# Substitutions in a minibinder against copper homeostasis protein cutC homolog

The target was copper homeostasis protein cutC homolog from Strongyloidea.

Target sequence: MSWIIPFSSTGALDVASCERLIQSARPAPCTLHRAFDFVKDWKATVEEAIKLGFKTILTSGQAATAMDGVTRLKKIHKEADNKINILVGSGVTSKTLPVLLSDTGCSWFHGSASVPVQPKSARNGFTVGSHDTNVQRVTDKEEVGRMKDQLRAYFGSRPIVTPYY

Starting binder sequence: EKYRLKLVSFIFFREKDGRLGDIEKYEVYNEKDKFVGYLFLIDIDGKRKAVFIDAETNKIYVFNLN

Structure prediction before any mutation:
């Protein structure tokens, strides 16, 4: 199974472009990005995203941060009814993730990093081999590692309440 | 040719079947600091893939890493 989550910024949903992107990205999933946080009728938008074949919706719960949007995120998760993943974003860090896990019911979390990953002399392309000596990447990987551990601990301590097999 | 990678976002998730996964999204720049596309590093339950999306052509390249 492959996962591609394209991130783009739009002011409005473009159904034809979404359908083309979904087909081009197959078999990887597609994400409806943060434009969702600005729609008036979020419930109708969730239903349309399901119909269009989006795998995920990136949202902060229509608030400035995911922590501010916890109540709405819980409602959005319930409305999705496991037919689409709710990808929680904005302010997701190792400090906030434990609360977001426990209070929203969501199982997909997005964090952002805006720090350059290499000086000019240390650049390497993925397709030409990996030579990554940048200390900055280690720092980003440590926070990533902390959040992965938080996810494992949370889900390892919870019974599976629905059949998945 | 050397490329510069800038980590811009990451996703952690649990699938419905219980598998844990992560995806890292990088911006890719060539030696002249021109943006050339996105690189996604995907790990699901220890299976790792890379996906590159060329910014000019929108072509998608998939690589298995293990």

All structures and effects described here were predicted, and none was measured.

## Design 1

In the binder, phenylalanine 13 was changed to histidine and aspartate 17 to asparagine. Phe13, in strand 1, lay against target Trp108, while loop residue Asp17 grazed target Tyr164. Predicted affinity fell below that of the starting baseline. The binder shifted, with His13 still on Trp108 and Asn17 free of the target. The smaller, more polar ring may have suited tryptophan less well.

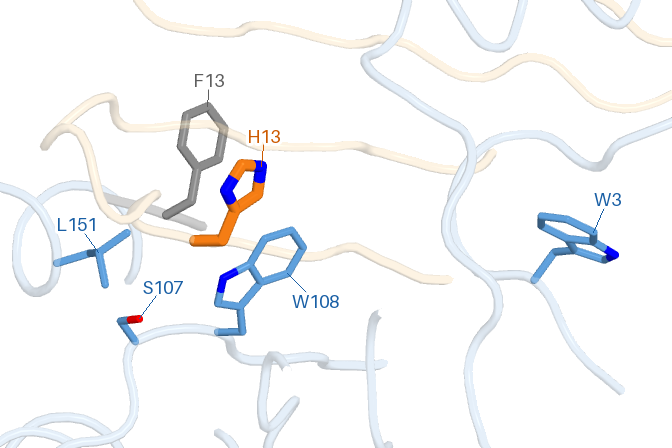
Phenylalanine 13 to histidine near target Trp108, with the old side chain gray, the new one orange and target residues blue. The close-ups each come from a single predicted structure, whose polar contacts are dashed; some don't hold up in repeat predictions, and the text doesn't count them.

## Design 2

The substitutions were arginine 14 to tyrosine, aspartate 33 to threonine and isoleucine 42 to serine. Arg14, in strand 1, hydrogen-bonded through its backbone to target Ser107 and touched Phe155; the others, in a loop and strand 3, had no lasting target contact. The design came out behind in the prediction. Tyr14 kept these interactions in a shifted pose, so the contacts did not explain the loss.

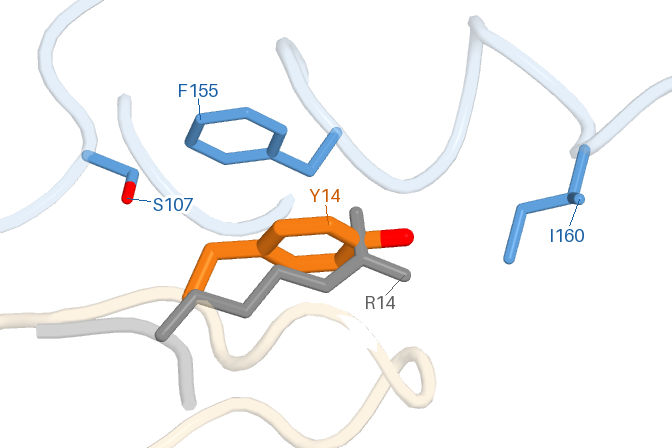
Arginine 14 to tyrosine, with target Ser107, Phe155 and Ile160.

## Design 3

Glutamate 31 was changed to isoleucine in a loop, and alanine 50 to serine in strand 4. Neither original residue engaged the target. Predicted affinity stayed about level, and the baseline was retained. Although the binder moved, both positions remained outside the interface.

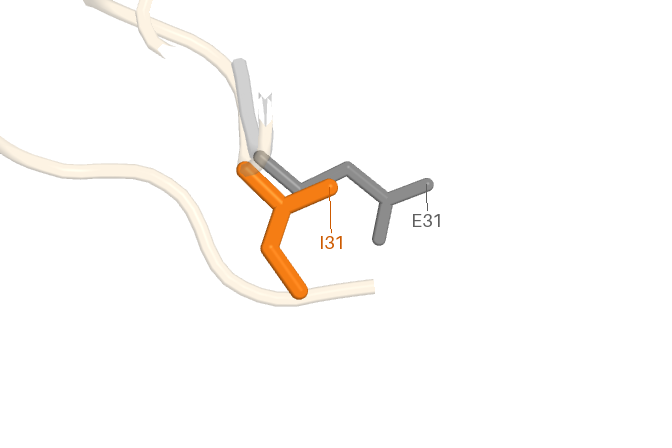
Glutamate 31 to isoleucine, with the old binder superposed on the new pose and no target residue nearby.

## Design 4

This design combined phenylalanine 12 to leucine with tyrosine 26 to histidine. Phe12, in strand 1, paired with the backbone of target Phe109 and rested on helix residues Val144, Met147, Lys148 and Leu151. Tyr26, in strand 2, brushed target Lys141. Predicted affinity rose, making this the baseline.

Leu12 kept the backbone bond and the contacts with Met147 and Lys148, while His26 disengaged. A smaller hydrophobic side chain may have let the repositioned strand sit better beside the helix, although neither substitution was tested alone.

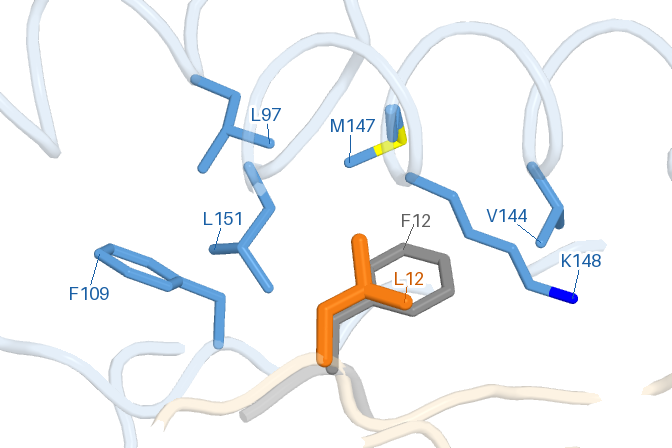
Phenylalanine 12 to leucine, with target Phe109, Val144, Met147, Lys148 and Leu151.

## Design 5

Arginine 14 was changed to valine, lysine 16 to serine and histidine 26 to glutamine. Arg14 contacted target Ser107 and Phe155, loop residue Lys16 bonded to the backbone of target Asn82, and His26 had no stable partner. The combination was expected to reduce affinity. Val14 added target Leu151, but a bond to Ser107, the Asn82 bond and the packing of binder Asp22 against target Lys148 disappeared. These losses may have outweighed the new hydrophobic contacts.

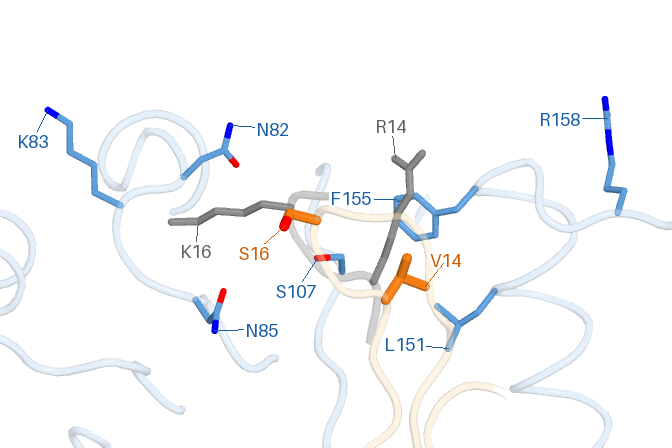
Arginine 14 to valine and lysine 16 to serine, with target Asn82, Ser107, Leu151 and Phe155.

## Design 6

Strand 1 received leucine 7 to tryptophan, phenylalanine 10 to glutamine and leucine 12 to isoleucine. Leu7 touched target Ala113 and Asp140; Phe10 covered target Gly111, Val144 and Met147; Leu12 met target Met147 and Lys148. Predicted affinity fell sharply.

Trp7 bonded to target Thr139 and Ile12 kept leucine's contacts, but Gln10 left Met147 and bonded to Ala113, which lost its backbone pairing with binder Val8. New polar bonds probably could not replace hydrophobic cover and strand pairing.

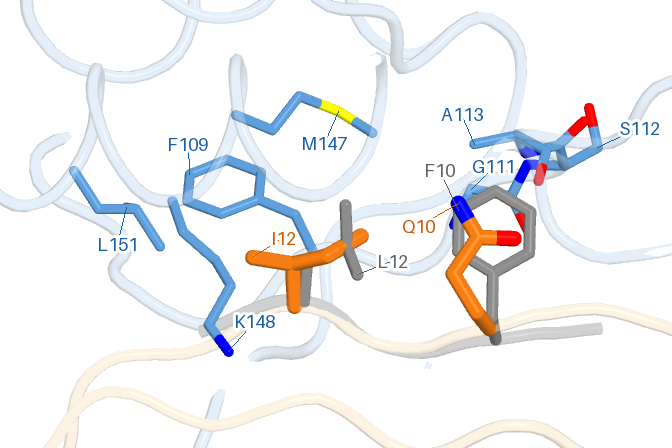
Phenylalanine 10 to glutamine and leucine 12 to isoleucine near target Gly111, Ala113 and Met147, with the old binder superposed on the new pose.

## Design 7

Leucine 12 was changed to asparagine and leucine 20 to isoleucine. Leu12 lay against target Met147 and Lys148, and Leu20, in strand 2, against target Arg152 and Phe155. The prediction put this design far behind the baseline. Asn12 bonded to the backbone of target Val144 but lost Lys148, whereas Ile20 kept its partners and added target Leu151. Placing a polar amide in hydrophobic surroundings seemed the likelier cost.

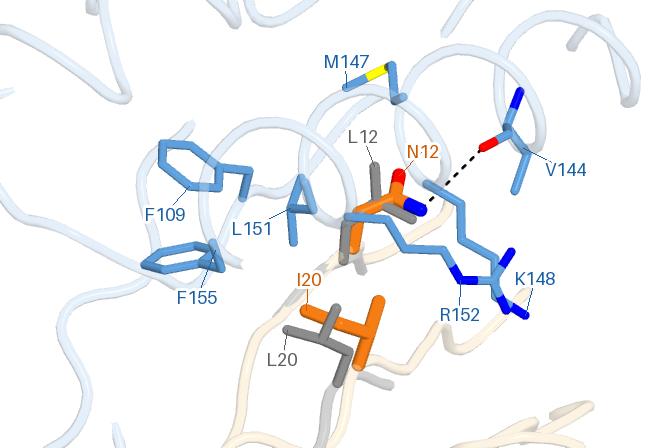
Leucine 12 to asparagine and leucine 20 to isoleucine, with target Val144, Met147, Leu151 and Phe155.

## Design 8

The substitutions were isoleucine 11 to valine and aspartate 17 to methionine. Ile11, in strand 1, contacted target Leu87, Trp108 and His110, while Asp17 had no lasting partner. Predicted affinity was essentially unchanged, and neither substitution was kept. Met17 only grazed target Ile160, and Val11 preserved isoleucine's contacts, suggesting that either β-branched hydrophobic residue fitted.

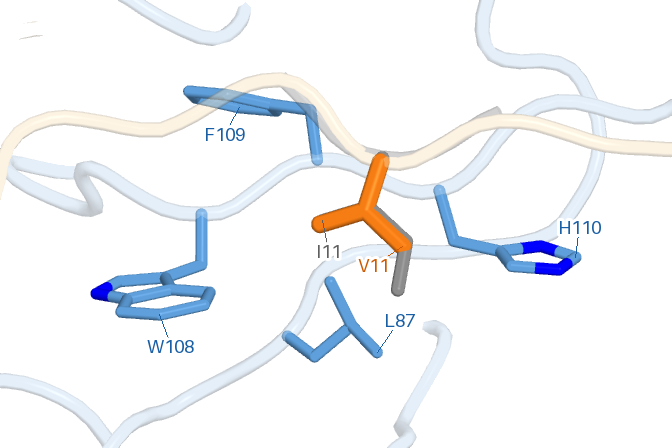
Isoleucine 11 to valine, with target Leu87, Trp108 and His110.

## Design 9

Valine 8 was changed to threonine, arginine 14 to tyrosine and aspartate 17 to glutamine. Val8 and Arg14 made backbone bonds to target Ala113 and Ser107, respectively; Asp17 was unengaged. Predicted affinity dropped steeply. No reliable bound arrangement emerged, leaving the cause uncertain, though both ends of the paired segment had been altered.

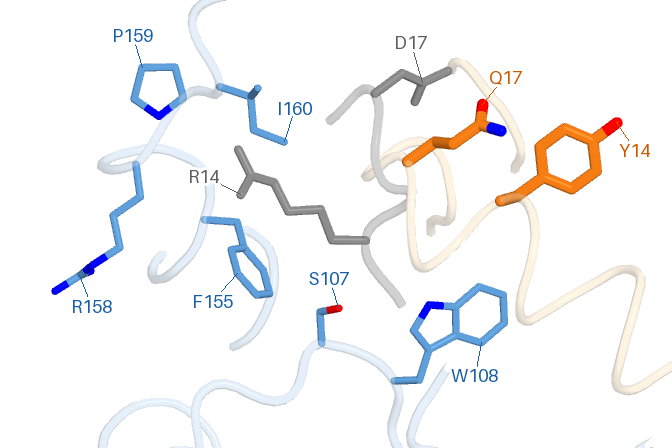
Arginine 14 to tyrosine and aspartate 17 to glutamine, superposed on the baseline pose near target Ser107, Phe155 and Ile160.

## Design 10

This design carried leucine 7 to methionine, arginine 14 to lysine and glutamate 24 to isoleucine. Leu7 touched target Ala113 and Asp140, Arg14 met target Ser107 and Phe155, and Glu24, in strand 2, formed a salt bridge with target Lys148. It came out ahead in the prediction and became the baseline.

Met7 reached target Lys141 and Val144. Lys14 retained arginine's partners and added a backbone hydrogen bond to target Trp108, while Ile24 gave up the salt bridge and brushed Val144. Extra hydrophobic cover on the helix may have helped, but the contributions were not separable.

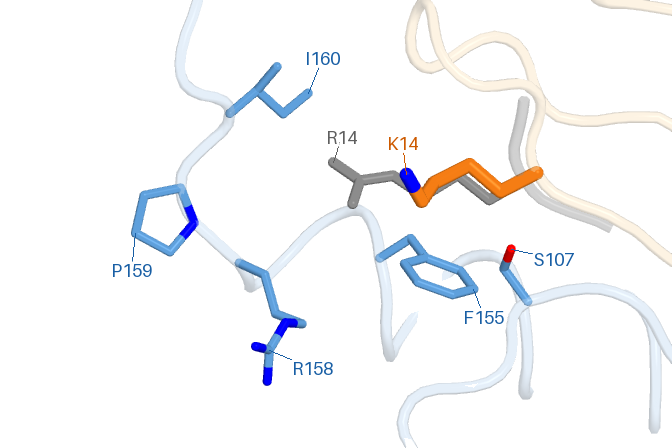
Arginine 14 to lysine, with target Ser107, Phe155 and Arg158.

## Design 11

Leucine 12 was changed to alanine, phenylalanine 13 to aspartate and lysine 16 to leucine. Their target partners had been Met147 and Lys148 for Leu12, Trp108 for Phe13 and Asn82 for Lys16. The set was expected to reduce affinity greatly. The binder could not be placed reliably, perhaps because adjacent strand positions had both lost hydrophobic bulk.

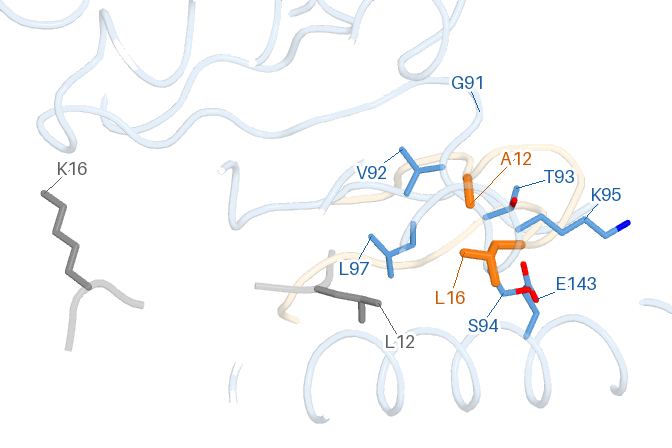
Leucine 12 to alanine and lysine 16 to leucine, superposed on the baseline pose, with target Val92, Leu97 and Glu143.

## Design 12

The substitutions were arginine 4 to leucine, isoleucine 11 to arginine and lysine 16 to glutamine. Arg4, early in strand 1, was unengaged; Ile11 sat against target Leu87, Trp108 and His110; Lys16 bonded to target Asn82. Predicted affinity fell far below the baseline. The bound geometry was uncertain, but a long, charged side chain plausibly suited the largely nonpolar site of Ile11 poorly.

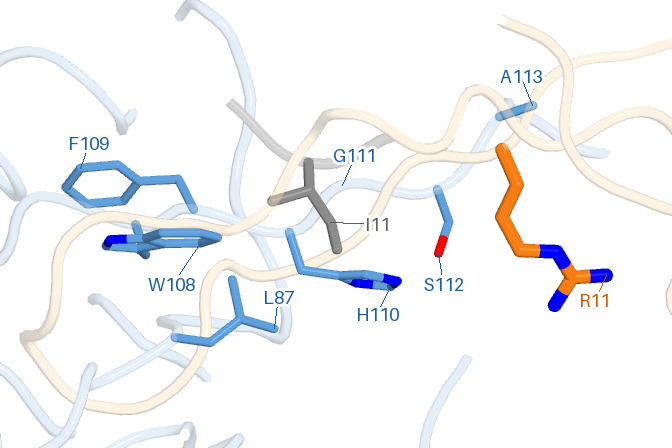
Isoleucine 11 to arginine, superposed on the baseline pose near target Leu87, Trp108 and His110.

## Design 13

Phenylalanine 13 was changed to lysine, lysine 14 to alanine and aspartate 22 to glutamate. Phe13 touched target Trp108, Lys14 engaged target Ser107, Trp108 and Phe155, and Asp22, in strand 2, formed a salt bridge with target Lys148. The design came out far behind in the prediction. Without a dependable model of the complex, lost packing against the target's aromatic rings was only a possible explanation.

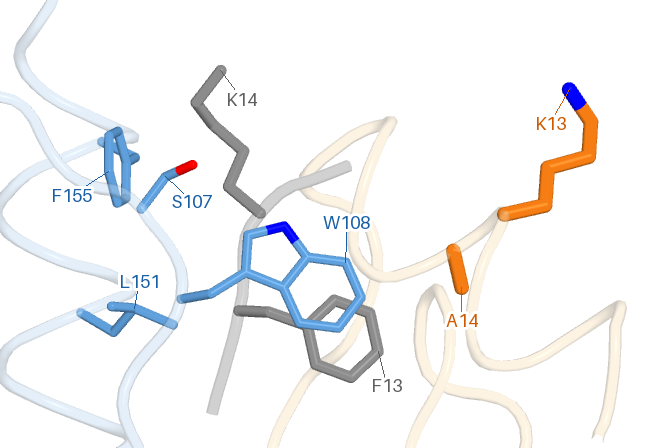
Lysine 14 to alanine and phenylalanine 13 to lysine, superposed on the baseline pose near target Trp108 and Phe155.

## Design 14

This design combined methionine 7 to aspartate, phenylalanine 10 to leucine and lysine 14 to leucine. Met7 touched target Lys141 and Val144; Phe10 covered target Gly111, Val144 and Met147; Lys14 met target Ser107, Trp108 and Phe155. A large fall in predicted affinity followed.

Asp7 moved to target Val138 and Thr139, Leu10 lost Met147, and Leu14 lost the Trp108 bond. As in design 6, binder Val8 no longer paired with target Ala113, suggesting that the Phe10 ring helped seat the strand.

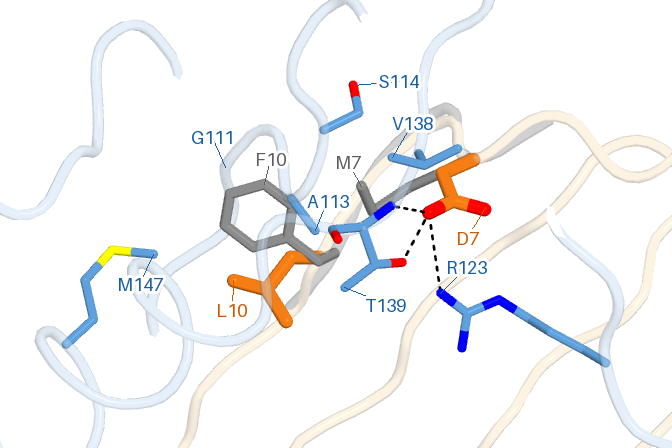
Phenylalanine 10 to leucine and methionine 7 to aspartate near target Ala113, Thr139 and Met147, with the old binder superposed on the new pose.

## Design 15

Methionine 7 was changed to leucine, lysine 16 to proline and lysine 47 to valine. Met7 contacted target Lys141 and Val144, Lys16 bonded to target Asn82, and Lys47, in strand 4, was unengaged. The design came out about even in the prediction, so the baseline stood. Leu7 touched target Ala113, while the Asn82 bond and the bond from binder Lys14 to target Trp108 vanished. Neither those bonds nor methionine appeared essential.

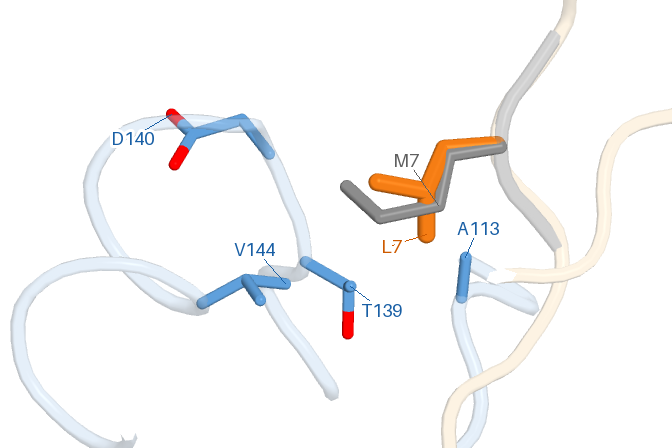
Methionine 7 to leucine near target Ala113 and Val144, with the old binder superposed on the new pose.

## Design 16

The substitutions were leucine 12 to lysine, glutamate 15 to tyrosine and aspartate 22 to glutamate. Leu12 lay against target Met147 and Lys148, Glu15 in strand 1 grazed target Trp108, and Asp22 paired with the charge of Lys148. Together they were expected to reduce affinity severely. No trustworthy pose was obtained; burying a positive charge beside Lys148 may have been unfavorable.

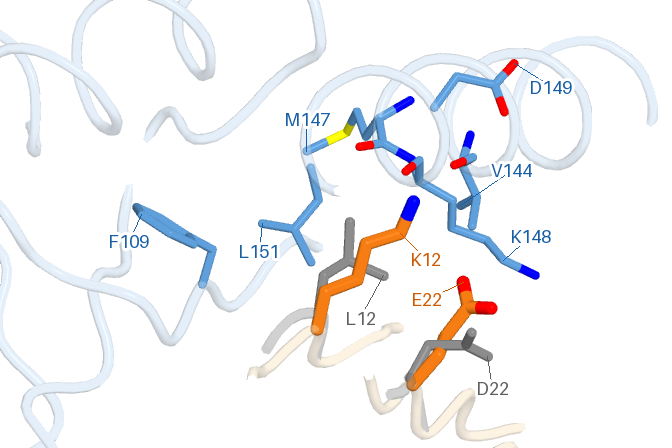
Leucine 12 to lysine and aspartate 22 to glutamate, superposed on the baseline pose near target Met147 and Lys148.

## What the predictions favored

Design 10 was the best overall and came out far ahead of the starting binder in the prediction, with a confidently modelled interface. It carried Leu12 and His26 from design 4, together with Met7, Lys14 and Ile24.

Final binder sequence: EKYRLKMVSFILFKEKDGRLGDIIKHEVYNEKDKFVGYLFLIDIDGKRKAVFIDAETNKIYVFNLN

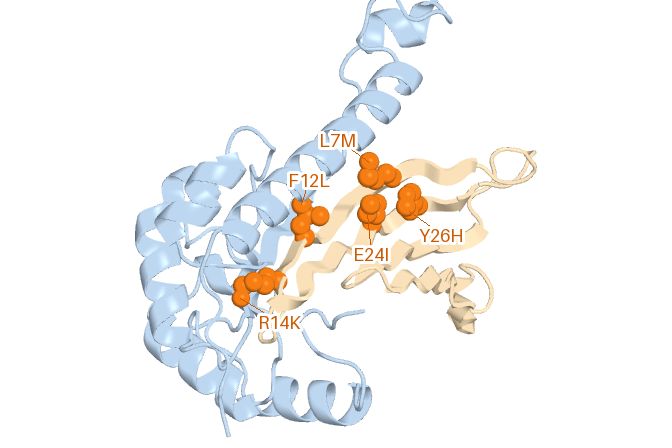
The final complex, with the target pale blue, the binder pale orange and side chains differing from the start as orange spheres.

The predictions favored a binder strand whose positions 8, 10, 12 and 14 paired with the backbone of target Ala113, Gly111, Phe109 and Ser107. Toward the target helix, they preferred phenylalanine at 10, leucine at 12 and lysine or arginine at 14, with methionine or leucine tolerated at 7. On the other face, they favored isoleucine or valine at 11 and phenylalanine at 13 against target Trp108. Binder Leu20 on target Arg152 and Phe155, and binder Asp22 beside target Lys148, supported the interface from strand 2.

Designs with polar or charged residues at 10 to 13, uncharged residues at 14 or glutamate at 22 all came out behind in the prediction, even where new hydrogen bonds formed. Because substitutions always came in groups, these preferences for individual positions remained inferences.